# Antibody Fv substitutions at a surface of Pseudomonas TssJ

Target, the type VI secretion system lipoprotein TssJ: DTGDMNALSLPTLVRVYQTRDSKAIERASYEDLLGDDDQLLGAALLDKRSVLVKPEEGAQLNVPLVKDAQFVTVVALFRSPDKDMNTWRLTLTHDDLDPDRARVIELGDNRLVLRPLAKD

Starting Fv: VH: QVQLQQPGTELVNPGASLKMSCKTSGYTVSKRKMHWVKQTPGQGLEWIGAIFVYFDHLSYSQKFKGKATLTTDTSSSTAYMQLSSLTSEDSAVYYCARISSRFGEYWGQGTSVTVSS VL: QIVLTQSPSSLAVSVGEKVTLSCKSSQSLFFKLQGRELLAWYQQKSGRSPKLLLHWASVRDSGVPDRFTGSGSGTDFTLTISSVKAEDLAVYYCQQRDDFRYTFGGGTKLEIK

Predicted structure:
């Protein structure tokens, strides 16, 4: 779809947080996480990584789950996030992870979607 | 095909320790979280703790810290729970379970522990 | 610690009747980050291990008959059996999974007249 001749598809910055609890992330708005996320998350934050996801290239992150981490939250810094449905963020727990199968997160339409895995 | 096998009964003396087994088959024991649950007549089901070896995760209910110890022997595909300093309050049925909304839920048949003198 | 209160503690019904069981939580079980109610329901027949019926409050586990339905949100949840069968004789437990230190309700014993 073309709009303006000067329009460009921009890479999307994706942050991956590992936290010991979910409360600070639950309370955080999109804007809160754009600002000083370290201070906002405080002692709950155990690991933070960033990856730039370029259009049509995807990205891969292979980071160990750190000690005491209970939640992994993926945040996409979309230009126009849906702040009512909060589809700019996605949280995984141990129950969502399989050591043998990578989890795939699809970025599109300003939303993050977790691709399901087959049950055992 | 996933199975969790537990011994049926254990009779033990007060003050002793008991290490009970949960032998697994049909999956790799270190790659799923294993839960342990106590059931007493009249008091229902109590979560004891969980172990997820692959992610180096070990958690206990506050009530069972110091009482229960969870371990896994990956080479024998067996999860263990050790109960220390047994009293009559520890008489119960103990289950191992894979509790999961996403990967399938499986329970052992339970070990009935009787602490008597 | 999250306390789950089930009611009634027991009841007896005839085959074919509709049954509604209550589970009330001391705090909300809605996990905003996944948009799910982190409550499960179990059936336990005498001498057997618990069997998962529903998770995420309303999603049936594989093989569970459609006469079992779950509803509710936040702190108030129900399990409904639309037409009870003799094989439904059991104790029913709710379980919260909102905190990693799972807790169970006290159970509701369902008897068949």

Numbering is sequential along each chain. Binder residues are marked VH or VL, and unmarked residues belong to the target. The site centers on the short helix H94–D96 and the acidic loop that follows, flanked by strands carrying Q70, F71 and T91 and a helix carrying S22 and E26. Structures and outcomes alike are computed, with no laboratory measurement. Each step modifies the running best, initially the starting Fv, and is compared with it.

## CDR-L1 and the heavy-chain loops

Step 1. According to the structural model, VL Q34L greatly decreases binding. The glutamine, in CDR-L1, hydrogen-bonds to D96 and the T91 backbone, whereas the variant cannot be placed reliably. Leucine offers no hydrogen-bond donor, which probably suits this polar spot poorly.

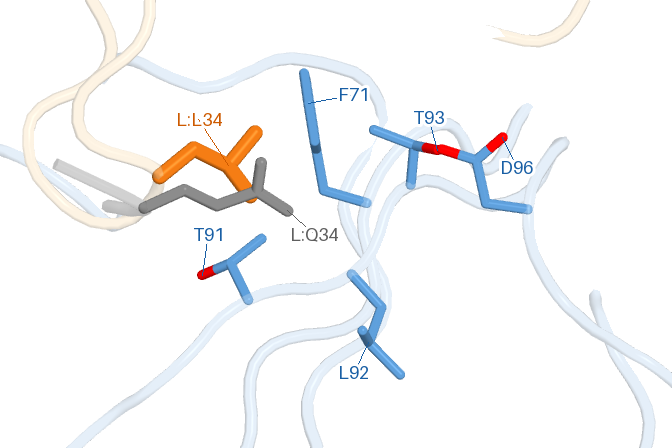
VL Q34L near T91 and D96, with the old side chain gray, the new one orange and target residues blue. These views use one predicted model apiece and draw its polar contacts as dashes; the text counts only contacts that most of the models share.

Step 2. With VH F55M+R102N, predicted binding holds about steady. In CDR-H2, VH F55 rests against L65 and L97, while methionine only grazes L65 and H94. In CDR-H3, asparagine replaces a salt bridge to D96 with hydrogen bonds to D96 and the D95 backbone. The substitutions may each be neutral or may offset one another, and neither is kept.

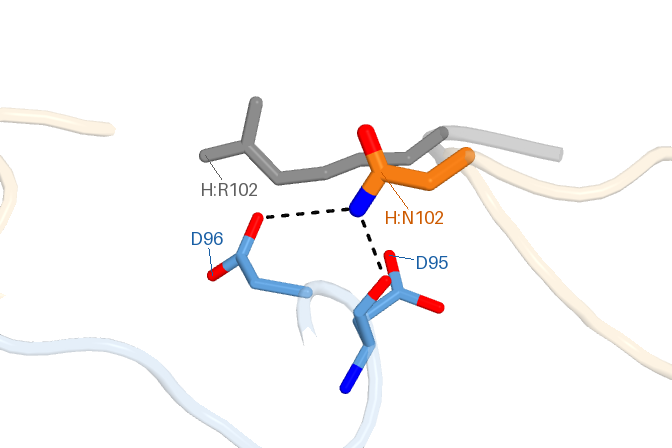
VH R102N beside D95 and D96.

Step 3. The binder is altered by VH Y106N+VL L33Y. Its predicted grip is thereby greatly loosened. VH Y106 in CDR-H3 hydrogen-bonds to the D120 backbone, and VL L33 in CDR-L1 nestles among S22, I25, E26, R89 and T91. The variant has no dependable modeled position. Tyrosine may crowd the leucine's niche, but the two effects cannot be separated.

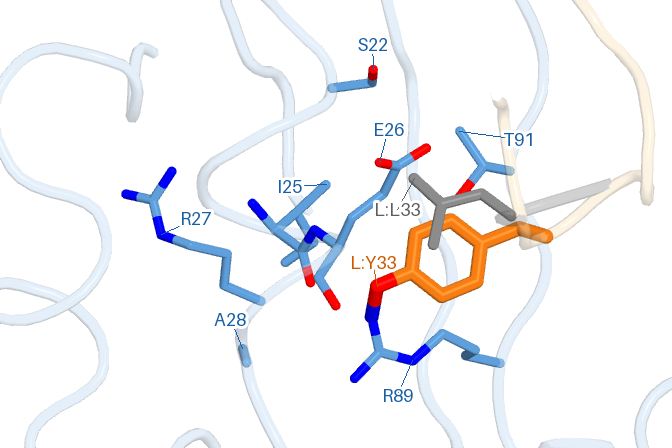
VL L33Y among S22, I25, E26, R89 and T91.

Step 4. According to the structural model, VH K31V+F52L decreases binding. Valine in CDR-H1 retains the lysine's contact with P99 but gives up its salt bridge to D100. In CDR-H2, VH F52 lies against H94 and P99, whereas leucine merely brushes H94. Lost charge pairing, lost aromatic surface or both could be responsible.

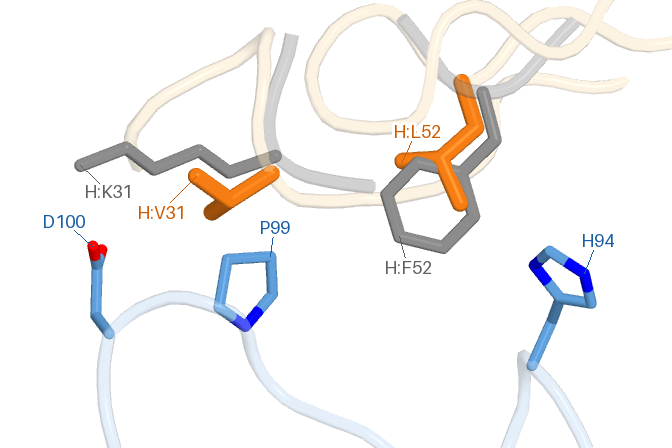
VH K31V+F52L near H94, P99 and D100.

Step 5. With VL F31M, predicted binding is essentially unchanged. The flexible methionine, in CDR-L1, preserves the phenylalanine's contact with F71 and also reaches T91 and T93. Elsewhere, VH F103 and VH Y106 lose their hydrogen bonds to D120. The wider contact brings no net gain, and the starting Fv remains the running best.

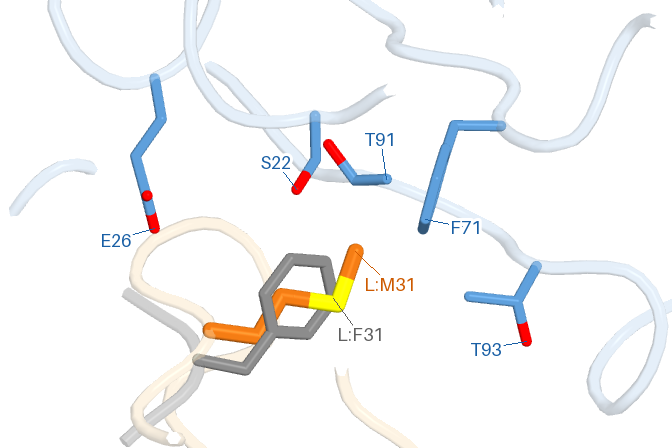
VL F31M beside F71, T91 and T93.

## The surface around Q70 and H94

Step 6. The binder is altered by VH H57N. Its predicted grip is thereby tightened. The CDR-H2 histidine only leans on H94, while asparagine keeps that contact and hydrogen-bonds to Q70 and the A69 backbone. VH S59 and VL F100 also engage Q70, although VH R98, VH F103 and VH Y106 lose their bonds to D120. A compact amide, able to donate and accept hydrogen bonds, appears to suit this polar patch. This variant becomes the running best.

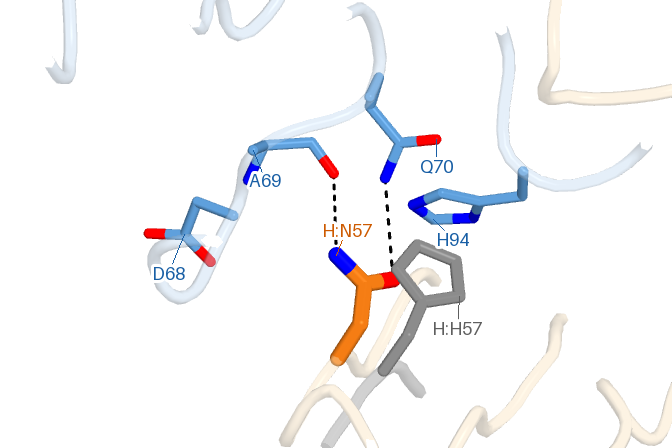
VH H57N near A69, Q70 and H94.

Step 7. According to the structural model, VH K33I greatly decreases binding. In the running best, this CDR-H1 lysine lies along H94 and hydrogen-bonds to it. Isoleucine still touches H94 but cannot form the bond, and the link from VH S59 to Q70 also disappears. A regained salt bridge from VH R98 to D120 does not compensate, suggesting that polar contact with H94 matters more.

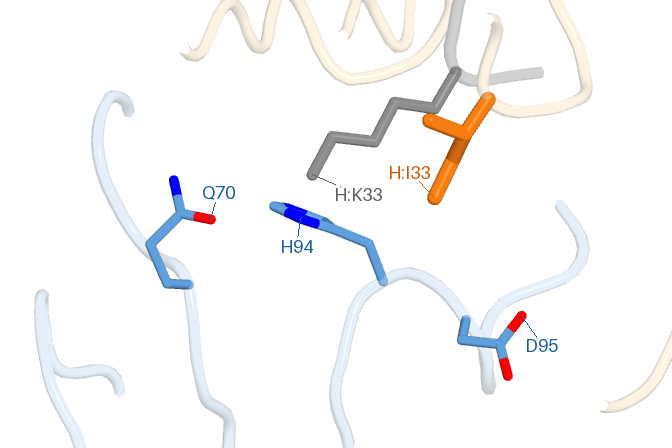
VH K33I near Q70, H94 and D95.

## CDR-L1 and the acidic loop

Step 8. With VL L33I, predicted binding holds about steady. Leucine touches E26, R89 and T91, while isoleucine settles against L90 and T91, and neighboring VL K32 loses contact with E26. The niche seems to accept either aliphatic shape, and leucine stays.

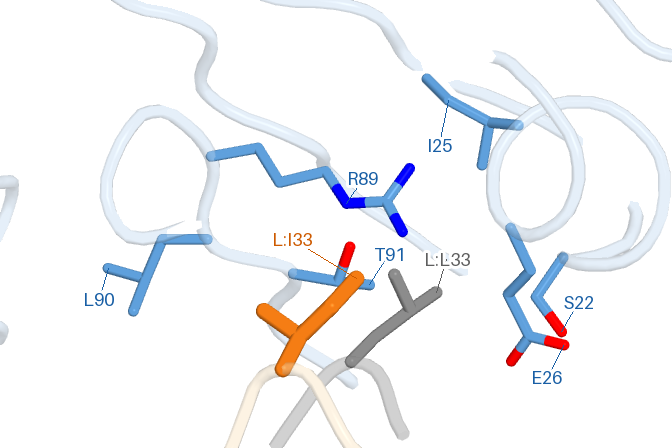
VL L33I near E26, R89, L90 and T91.

Step 9. The binder is altered by VH R32Y. Its predicted grip is thereby greatly loosened. The CDR-H1 arginine forms salt bridges with D98 and D120, despite sitting near the like-charged R101. With tyrosine, the model finds no convincing arrangement of the complex. A neutral ring probably cannot replace a positive charge among these carboxylates.

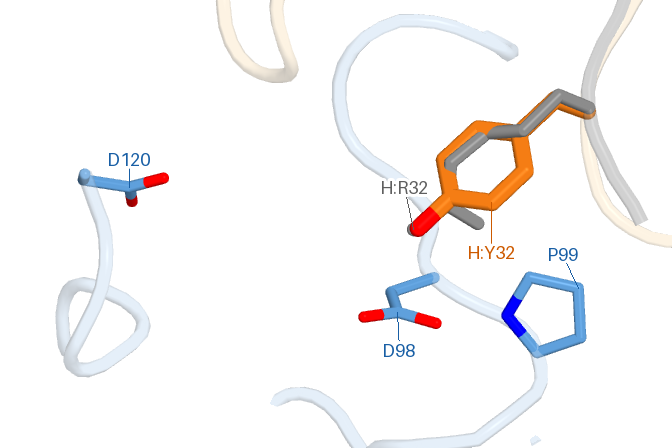
VH R32Y near D98, P99 and D120.

Step 10. According to the structural model, VH Y54I+VL Q34R leaves binding largely unaffected. Isoleucine in CDR-H2 covers P99, as tyrosine does. Arginine exchanges the glutamine's hydrogen bonds to D96 and the T91 backbone for a salt bridge to D96. Together with step 1, this suggests that VL position 34 needs a polar partner for D96, charged or not. Neither substitution is carried forward.

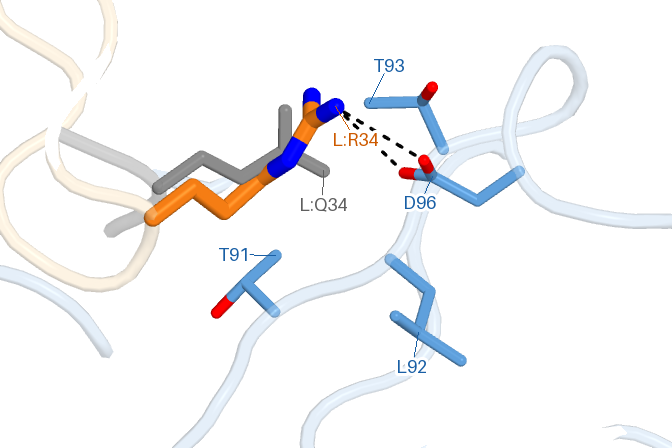
VL Q34R beside T91 and D96.

Step 11. With VL F31N, predicted binding stays about the same. Phenylalanine touches F71 and T93 in the running best, whereas asparagine makes no lasting contact, and VL Q34 loses its bond to the T91 backbone. These interactions therefore seem dispensable. The running best is unchanged.

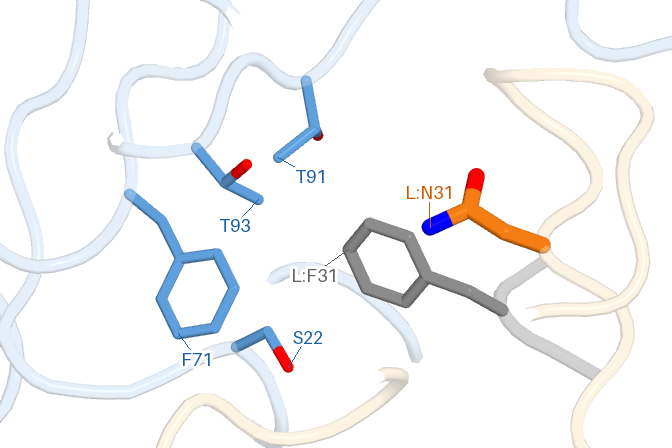
VL F31N near F71, T91 and T93.

Step 12. The binder is altered by VH K31A+VL F31Y. Its predicted grip is thereby greatly loosened, and the model cannot dock it with confidence. Alanine removes the side chain that meets P99 and pairs with D100, echoing step 4. Tyrosine adds a hydroxyl to the ring beside F71 and T93. Either change could account for the loss.

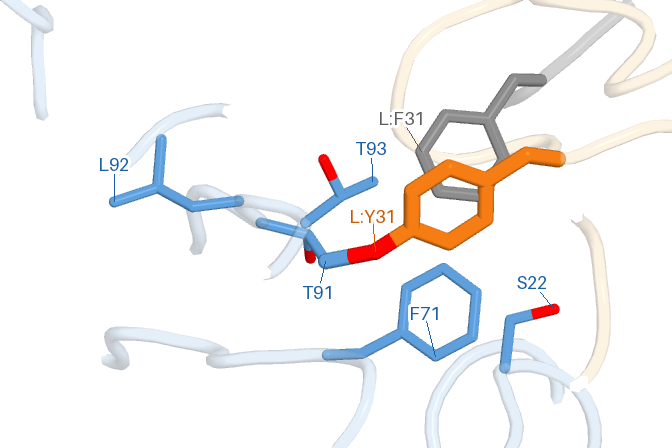
VL F31Y near F71, L92 and T93.

## CDR-H3 and its partner loops

Step 13. According to the structural model, VH S101L+VL F31Y greatly decreases binding, again leaving the placement uncertain. VH S101 in CDR-H3 hydrogen-bonds to D95 through its backbone, an approach that a bulkier leucine might obstruct. However, VL F31Y is shared with step 12. Since methionine and asparagine are tolerated there, the trouble could be tyrosine's extra length, but it is never tested alone.

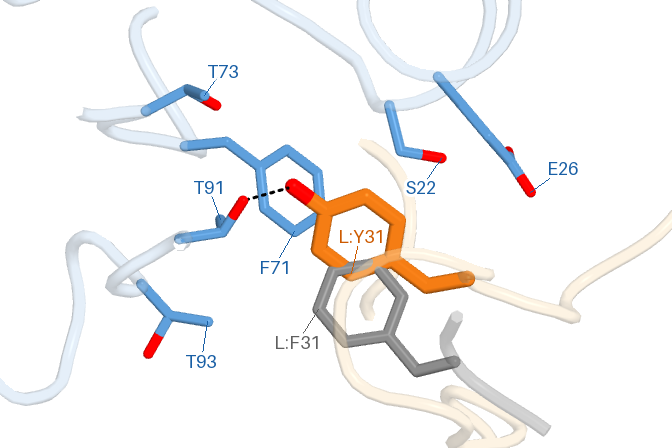
VL F31Y near S22, F71, T91 and T93.

Step 14. With VH V53A+R102N, predicted binding improves. Neither valine nor alanine at this CDR-H2 position makes steady contact with the target. Asparagine gives up the arginine's salt bridge to D96 and its proximity to the target's like-charged R103, and hydrogen-bonds to D95 through side chain and backbone. VH F103 also reaches D95, and VL K32 gains a backbone hydrogen bond to E26. The fit around D95 is a plausible cause, but VH R102N brought no gain alongside VH F55M in step 2, and an indirect effect of alanine remains possible. Both substitutions are kept.

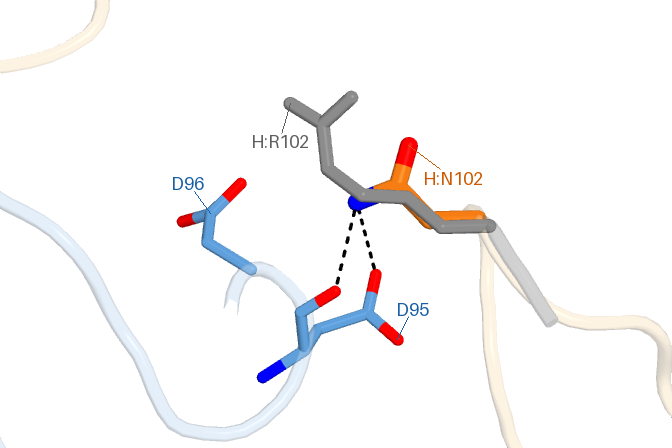
VH R102N against D95 and D96.

## The resulting interface

The best design overall carries VH V53A+H57N+R102N. It is predicted to bind far better than the starting Fv, with moderate confidence in the modeled interface.

Final Fv: VH: QVQLQQPGTELVNPGASLKMSCKTSGYTVSKRKMHWVKQTPGQGLEWIGAIFAYFDNLSYSQKFKGKATLTTDTSSSTAYMQLSSLTSEDSAVYYCARISSNFGEYWGQGTSVTVSS VL: QIVLTQSPSSLAVSVGEKVTLSCKSSQSLFFKLQGRELLAWYQQKSGRSPKLLLHWASVRDSGVPDRFTGSGSGTDFTLTISSVKAEDLAVYYCQQRDDFRYTFGGGTKLEIK

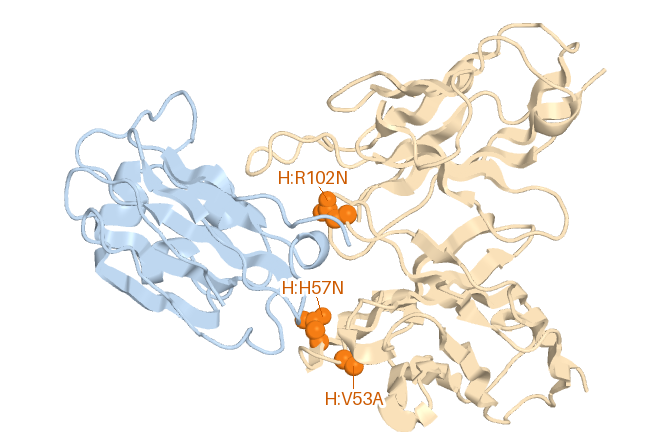
The whole final complex, with the target pale blue, the binder pale orange and side chains that differ from the start as orange spheres.

The predictions favor a largely polar interface centered on H94–D100. The clearest single-substitution evidence supports asparagine at VH 57 for Q70 and the nearby backbone, lysine at VH 33 for H94, arginine at VH 32 for D98, and a hydrogen-bond donor at VL 34 for D96. Paired substitutions suggest, less firmly, lysine at VH 31 for D100, an aromatic ring at VH 52 over H94 and P99, and small polar residues at VH 101 and VH 102 around D95.

VL 31 accepts phenylalanine, methionine or asparagine, VL 33 accepts leucine or isoleucine, and several contacts with D120 appear expendable. The predictions argue against replacing the polar side chains at VH 32, VH 33 and VL 34 with aliphatic or aromatic ones. They also counsel caution with tyrosine at VL 31 or VL 33, which appears only in pairs with much weaker predicted binding.